Our target was a LytTR family DNA-binding domain-containing protein from Clostridium, possibly just one domain of the full protein. The site lay in the latter part of the chain, across several strands, neighbouring loops and the edge of a helix. The binder was a nanobody of 121 residues, numbered sequentially rather than by an antibody scheme.

The target sequence: MEKILVLAKDESALKDLREFIENHENIKEFQLNTEGKEEQNFNLGVNKLPISKDGSVYFINYEDILYINVKGRELNIVTYNATHTCEESLTFIENRLKGNTFMKCHRSYIVNLTKVNKITHWVNGIYLLELEGIEEKVPVSRSYYKDLKLILEI

The starting nanobody: DVQLQESGGGSVQAGGSLTLSCTASGLDFYLYGTGWYRQAPGKERELIATIDDDDEADYKDSVQGRFIITRDNTGDNTKSTVTLQMNRLKPEDTAVYYCNTYNFSTVKQTWGQGTRVTVSS

Here is the predicted structure of the unmutated complex.
């Protein structure tokens, strides 16, 4: 069971977030609290990845995410329509995605396995994932390829 | 595009050591792997050592234990130097050695021009 707790600094931020959450059918249950109040139990299934940027929390549908990478110091969440950036680490995002269809396939990449159309050997034991709807390819390092084969039963 | 500078070739007697270097410039990120190939006269070019951008190395059996591949990315990530330390050289190691870089993002490979290594008995 996945749960989301969002703590905001003030009531204005909570209002905006509540309106966003209430307009989405995929969010089952949630609880919003102001800073300093004790959190109560809640039961949530959420199909969205929450990210923080500029004092706001944004929610990105898992189904829209193709892959996530790090270039330099920026984490990029690549969707069909846009690339979203945030300052969180790849490890932090990986932990958020546990129990989903995402897999780390390279030290700098996490891929949504449901979006993979084709796996091709490229060079020196490196494989490339071709994803639906984009030309960019996602690398799979040699060490992660063993795990990928087990997950996909190939 | 990536530019490659190879160095370190030459002549050495059997049992000796040589160090080859491959410096790639024009990189805009760490997403490169490097392989060393060699081609002896009359033979096909063969892969002998690789190092990925996570610094995992792999070696062909004929050089395992004698050759060591390492990488040093200088602090701003615009250059990457990969070194092949070749120890206990044998006459059969005589070949032209080629550096190959492969870019994971663009699916492109770049080859060096080759550096000759001669091992005399």
């Amino acid at each position: 069971m996945e749960k989301i707790l969002v703590l905001a600094k003030d009531e204005s931020a909570l209002k905006d977030l509540r309106e966003f959450i209430e307009n989405h059918e995929n969010i089952k249950e949630f609880q919003l609290n102001t800073e300093g109040k004790e959190e109560q139990n809640f039961n949530l299934g959420v199909n969205k990845l929450p990210i923080s940027k500029d004092g706001s929390v944004y929610f990105i549908n898992y189904e829209d995410i193709l892959y996530i990478n790090v270039k330099g110091r920026e984490l990029n969440i690549v969707t069909y329509n846009a690339t979203h950036t945030c300052e969180e680490s790849l490890t932090f995002i990986e932990n958020r995605l546990k129990g989903n269809t995402f897999m780390k396939c390279h030290r700098s990449y996490i891929v949504n396995l449901t979006k993979v159309n084709k796996i091709t050997h490229w060079v020196n034991g490196i494989y490339l994932l071709e994803l639906e709807g984009i030309e960019e390819k996602v690398p799979v390092s040699r060490s992660y390829y063993k795990d990928l084969k087990l997950i996909l039963e190939i | 595009d990536v530019q490659l500078q190879e160095s370190g070739g030459g002549s050495v007697q059997a049992g000796g050591s040589l160090t080859l270097s491959c410096t790639a410039s024009g990189l805009d990120f760490y997403l490169y792997g490097t392989g060393w190939y060699r081609q002896a006269p009359g033979k096909e070019r063969e892969l002998i050592a690789t190092i990925d951008d996570d610094d995992e190395a792999d070696y062909k059996d004929s050089v395992q234990g004698r050759f060591i591949i390492t990488r040093d990315n200088t602090g701003d990530n615009t250059k990457s130097t990969v070194t092949l330390q070749m120890n206990r050289l044998k006459p059969e190691d005589t070949a032209v050695y080629y550096c190959n870089t492969y870019n994971f993002s663009t699916v492109k490979q770049t080859w060096g021009q080759g550096t000759r290594v001669t091992v005399s008995s």

Nothing here was measured: every structure was computed, and every verdict came from a model's assessment of the predicted interface. At each step, a script mutated the best design so far, the incumbent, and the variant was compared with it.

We began in the binder's CDR3 with Asn103Glu and Ser105Gln. The starting design could not be placed reliably on the target, so neither old residue had a known partner. The pair gave a better predicted binder, which became the incumbent. Gln105 hydrogen-bonded to the backbone of the target's Val70 and lay against its Tyr109, while Glu103 just brushed its Trp122. Glutamine's longer reach may have supplied an anchor, though the credit could not be divided.

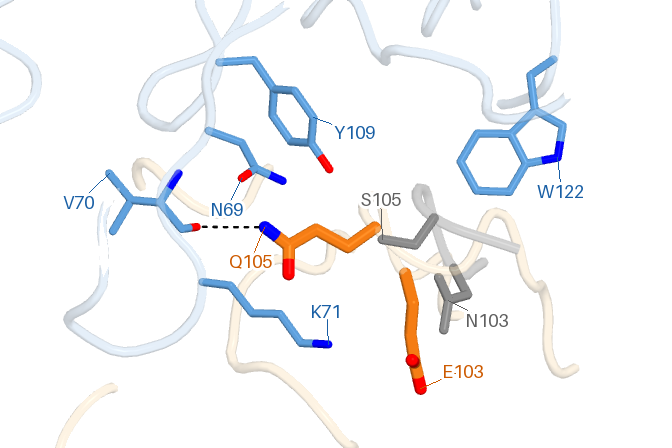
Ser105Gln and Asn103Glu near the target's Val70, Tyr109 and Trp122, with old side chains gray, new ones orange and target residues blue. Here and below, any dashes link polar atoms that lie close in one sampled model; only those that persist from model to model count as bonds in the text.

The second step combined Leu31Glu in CDR1, Asp54Gly in CDR2 and Phe104Tyr in CDR3. On the target, Leu31 had rested on His106, Asp54 had grazed Arg107 and Ser143, and Phe104 had packed against His106, Ile126 and Pro139. This too was a better predicted binder, and all three mutations went forward. The pose shifted: Glu31 packed on and hydrogen-bonded to the target's Tyr109, Tyr104 kept Ile126 and Pro139, and Gly54 had no lasting partner. Gln105 gained bonds to the target's Tyr67 and Lys137 backbone, while the binder's Tyr37 and Leu47 left Asn124. The new seating may have mattered more than any one side chain.

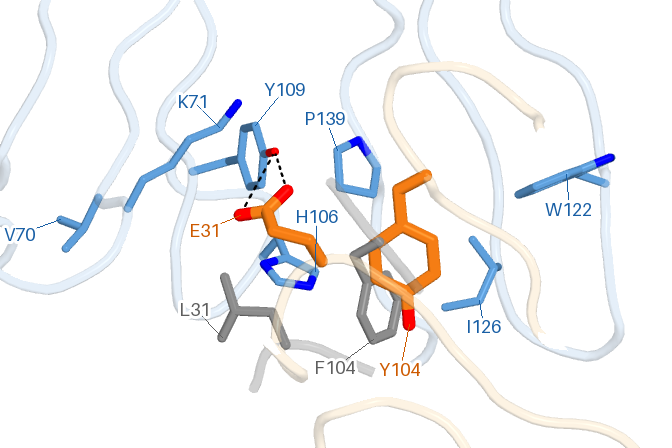
Phe104Tyr and Leu31Glu, with the target's His106, Tyr109, Ile126 and Pro139.

Next, Gly54Asp restored the original residue in CDR2, where glycine had made no consistent contact. A better predicted binder resulted and took over as incumbent. Asp54 only skimmed the target's Arg107 and Ser141, but the binder's Asp28 gained a bond to the Gly72 backbone and Glu31 settled against Lys71. Negative charge near an arginine, or a less flexible loop, could have helped. Evidently the previous gain had come despite the glycine.

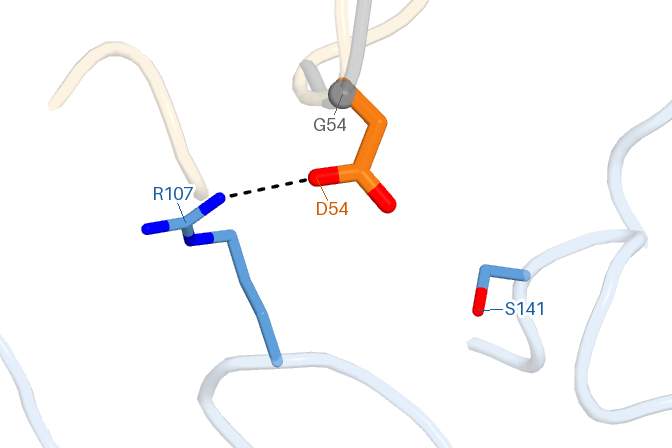
Gly54Asp, with the target's Arg107 and Ser141.

Asp52Ile, also in CDR2, replaced a residue that formed a salt bridge with the target's Arg142. The variant was a far poorer predicted binder, and the incumbent stayed. Ile52 packed against the target's Ile126 and Ser141, but the bridge was gone and Glu31 lost hold of Tyr109. Hydrophobic contact apparently could not replace the charge pair.

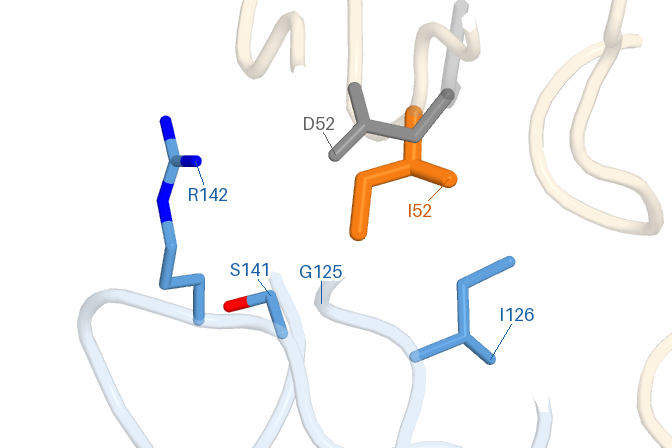
Asp52Ile, with the target's Ile126, Ser141 and Arg142.

Then came Thr34Ala, at a CDR1 position with no regular partner on the target. It made a poorer predicted binder and was dropped. Alanine made no steady contact either, although Glu31 stopped packing on the target's Tyr109. Direct contacts did not explain this; perhaps threonine supported the loop's shape.

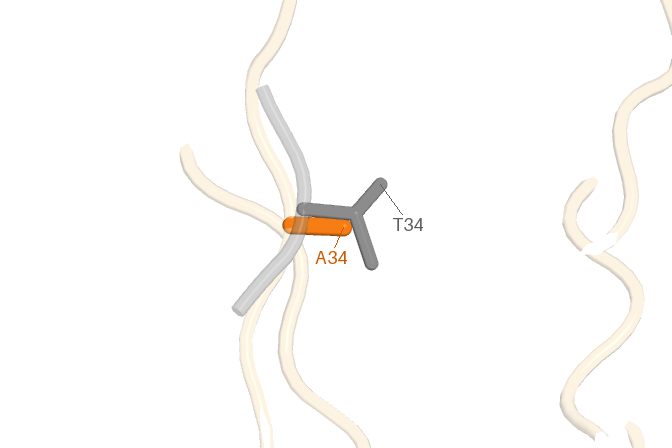
Thr34Ala, with no target residue near enough to be drawn.

Step six joined Asp58Tyr in CDR2 with Tyr102Thr and Tyr104Thr in CDR3. Asp58 had touched the target's Asn124 and paired with Arg142; Tyr102 had covered Trp122 and Val123, and Tyr104 Ile126 and Pro139. Together they yielded a much poorer predicted binder, so none was kept. Tyr58 lay against Arg142 without a salt bridge, Thr102 traded Trp122 for Ile126 and a bond to Asn124, and Thr104 held only Pro139. Lost charge and lost aromatic surface were both plausible causes.

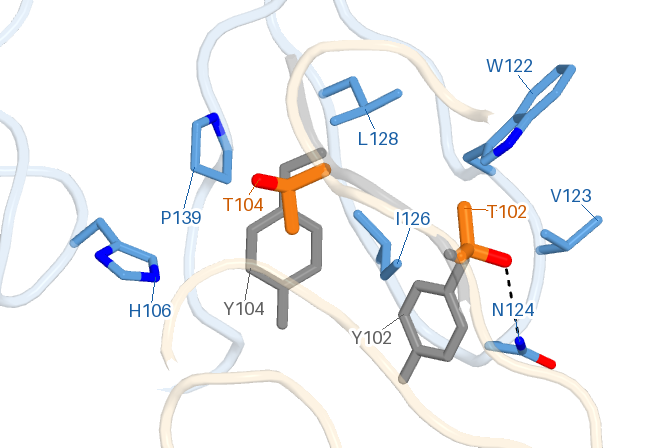
Tyr104Thr and Tyr102Thr, with the target's Trp122, Val123, Asn124, Ile126 and Pro139.

Glu103Arg reversed the charge of a CDR3 residue that only grazed the target's Trp122. Against the incumbent, it was a far poorer predicted binder. Arginine touched Trp122 just as lightly, yet Glu31 came away from the target's Tyr109. Since the site carried several lysines and arginines, longer-range repulsion was a reasonable guess.

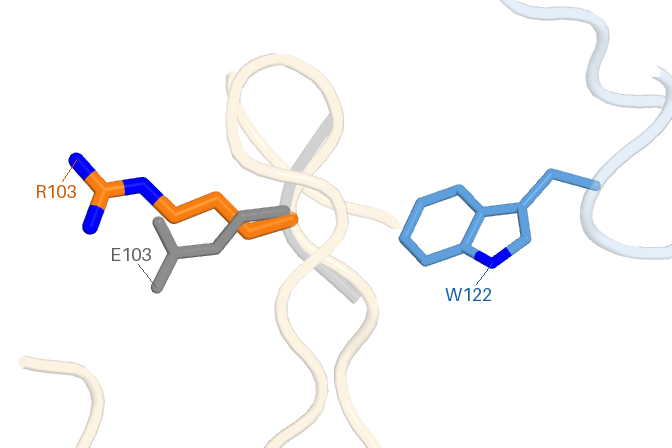
Glu103Arg, with the target's Trp122.

Glu103Tyr put a neutral ring in place of that same glutamate at the fringe of Trp122. The outcome was a poorer predicted binder, though less drastically so, and glutamate stayed. Tyr103 did gain a hydrogen bond to the target's Lys71. Still, the order of acidic, then neutral, then basic suggested that charge counted for more here than direct contact.

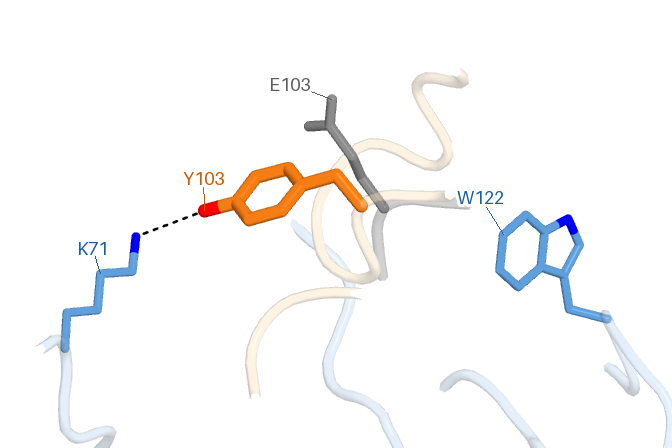
Glu103Tyr, with the target's Lys71 and Trp122.

Step nine paired Gln105Tyr with Gln109Trp, both in CDR3. The binder's Gln109 had merely brushed the target's Trp122. Gln105 had hydrogen-bonded to the target's Tyr67, Lys71, Tyr109 and Lys137 backbone, and packed against Tyr109 and Glu136. The double mutant was a much poorer predicted binder and was discarded. It had no reliable pose from which to read contacts. A bulky ring may have disrupted the network around position 105, but the tryptophan could not be cleared of blame.

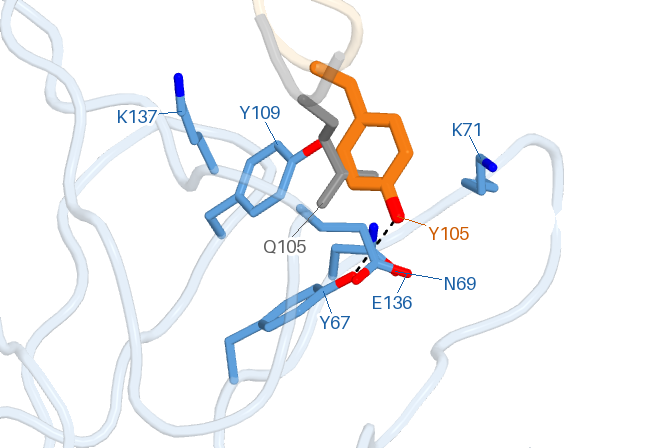
Gln105Tyr, with the target's Tyr67, Lys71, Tyr109, Glu136 and Lys137.

Asp58Ser and Gln105Glu followed, altering a CDR2 partner of the target's Arg142 and Asn124 along with that well-connected CDR3 glutamine. The incumbent held, as this was a far poorer predicted binder. Again the nanobody could not be placed with confidence. Serine cannot form a salt bridge and glutamate lacks glutamine's donor group, so either could have contributed.

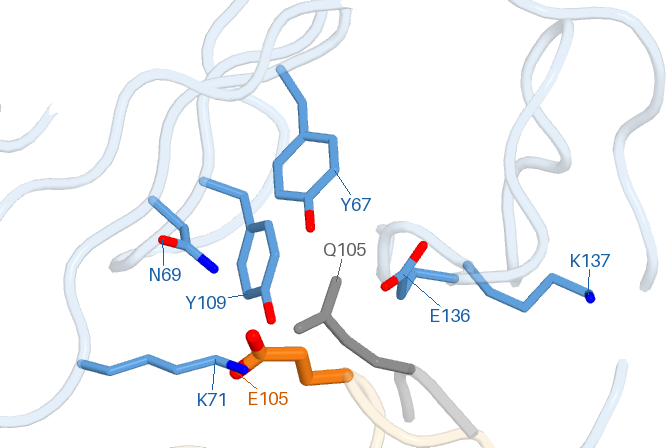
Gln105Glu, with the variant laid onto the earlier design's pose beside the target's Tyr67, Lys71, Tyr109 and Lys137.

The next step made Gln105Glu alone, in the same network around the target's Tyr67, Tyr109 and Lys137. By itself it produced a much poorer predicted binder, and was set aside. Glu105 formed a salt bridge with the target's Lys71, but its other contacts vanished and the pose moved. The two side chains are nearly the same shape, so the amide was probably what mattered: it donates as well as accepts hydrogen bonds, and brings no negative charge near the target's Glu136.

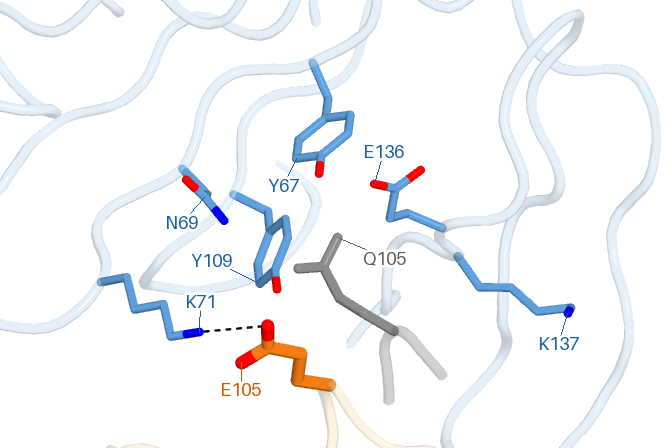
Gln105Glu, with the target's Tyr67, Lys71, Tyr109, Glu136 and Lys137.

Back in CDR2, Asp53Tyr changed a residue that lay against the target's His106 and hydrogen-bonded to it. What emerged was a far poorer predicted binder, leaving the incumbent in place. The tyrosine spread over the target's His106, Arg107 and Ser141 and bonded to the Arg107 backbone, but the histidine bond was lost. A small acid seemed to suit this polar, basic spot better than a large ring.

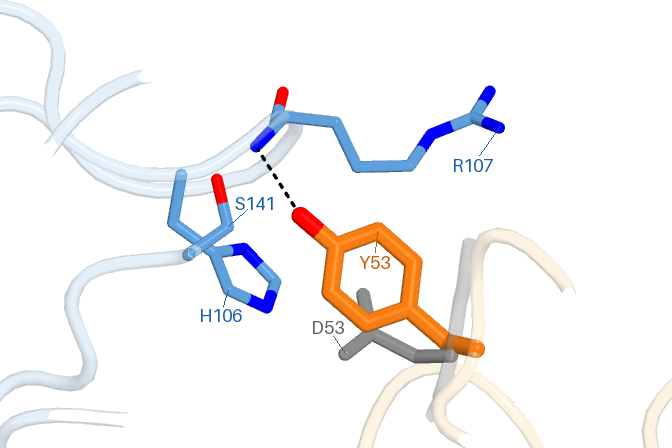
Asp53Tyr, with the target's His106, Arg107 and Ser141.

Step thirteen introduced Tyr30Leu, Asp53Leu and Tyr102Leu, one in each CDR. Tyr30 had packed on and bonded to the target's Arg107, Asp53 had held His106, and Tyr102 had covered Trp122 and Val123. The leucines made a much poorer predicted binder and went no further. Leu30 moved to the target's Ser108, Leu53 touched His106 without bonding to it, and Leu102 kept only Trp122. Removing polar groups probably hurt, though no single mutation could be blamed.

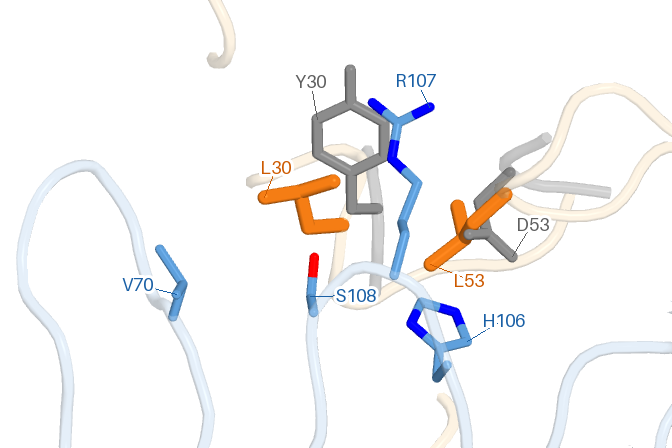
Asp53Leu and Tyr30Leu, with the target's His106, Arg107 and Ser108.

In CDR1, Glu31Tyr replaced a residue that packed against the target's Lys71 and Tyr109 and hydrogen-bonded to the latter. It proved a far poorer predicted binder, so glutamate remained. Tyr31 kept the packing but bonded instead to the backbone at the target's Val70 and Lys71. Gln105 lost bonds to Lys71 and the Lys137 backbone, and the binder's Arg71 came close to the target's like-charged Arg107. The ring may have crowded the neighbouring glutamine's network.

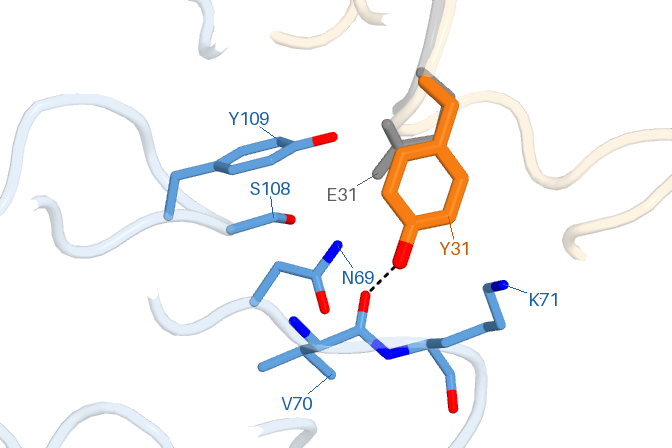
Glu31Tyr, with the target's Val70, Lys71 and Tyr109.

Val107Ala shortened a CDR3 side chain that rested on the target's Trp122. This was a better predicted binder, and it became the incumbent. Alanine itself had no stable contact, but the binder's Thr50 now met Trp122, Leu47 reached Val123, and Tyr102 exchanged Val123 for Leu128. Trimming the valine seemingly let its neighbours settle around the tryptophan.

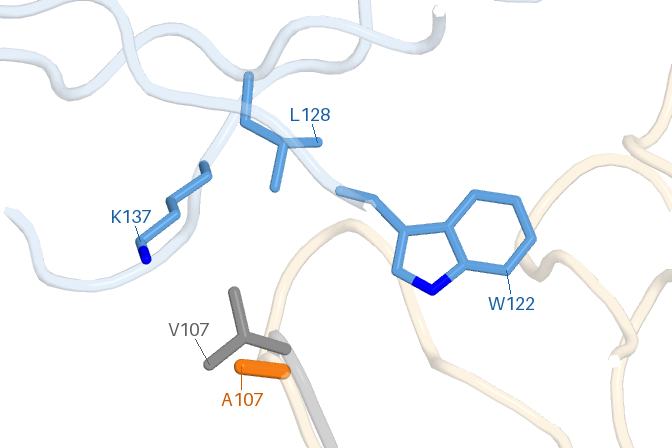
Val107Ala, with the target's Trp122, Leu128 and Lys137.

On this background came Asp52Ile again, where the CDR2 aspartate now touched the target's Ile126 as well as pairing with Arg142. Once more it gave a far poorer predicted binder and was rejected. Ile52 packed on the target's His106 and Ile126, and Asp54 gained a salt bridge to Arg107, but Glu31 again lost Tyr109. The repeat strengthened the inference that Arg142 needed an acid at this position.

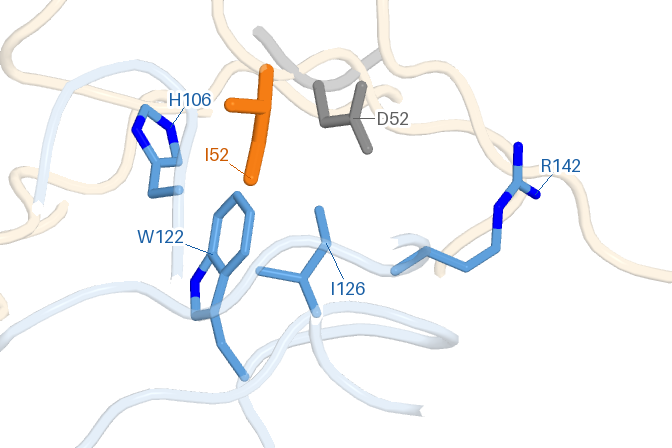
Asp52Ile, with the target's His106, Trp122, Ile126 and Arg142.

The best design overall was therefore the one from step fifteen, carrying Leu31Glu, Asn103Glu, Phe104Tyr, Ser105Gln and Val107Ala. It was a far better predicted binder than the start, with a confidently modelled interface.

Its sequence: DVQLQESGGGSVQAGGSLTLSCTASGLDFYEYGTGWYRQAPGKERELIATIDDDDEADYKDSVQGRFIITRDNTGDNTKSTVTLQMNRLKPEDTAVYYCNTYEYQTAKQTWGQGTRVTVSS

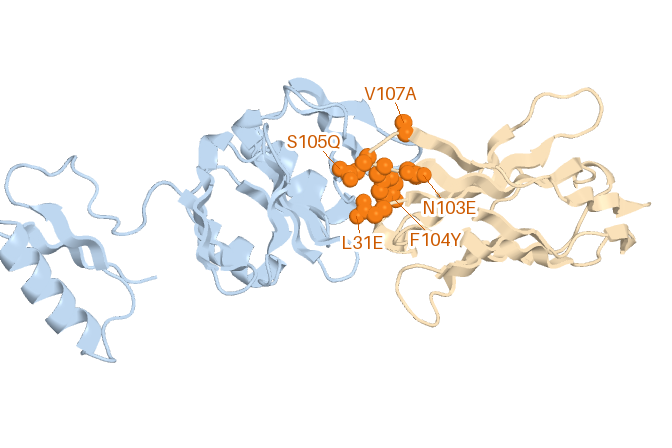
The whole final complex, with the target pale blue, the binder pale orange and side chains that differ from the start as orange spheres.

So what did this target want? The predictions favored glutamine at binder position 105, bonding to the target's Tyr67, Lys71, Tyr109 and Lys137 backbone. They favored acids facing the basic and polar residues: Asp52 at Arg142, Asp53 at His106 and Glu31 at Tyr109, with Asp54 and Glu103 at the margins. Asp58 also paired with Arg142, Tyr30 held Arg107, and Tyr102 and Tyr104 covered the hydrophobic patch of Trp122, Ile126, Leu128 and Pro139, though these four were changed only alongside other mutations. The predictions also preferred a small residue at binder position 107 and threonine over alanine at 34. They weighed against positive charge at 103, glutamate at 105, and trading the acids at 31, 52 or 53 for bulky, uncharged side chains, even when those made new contacts.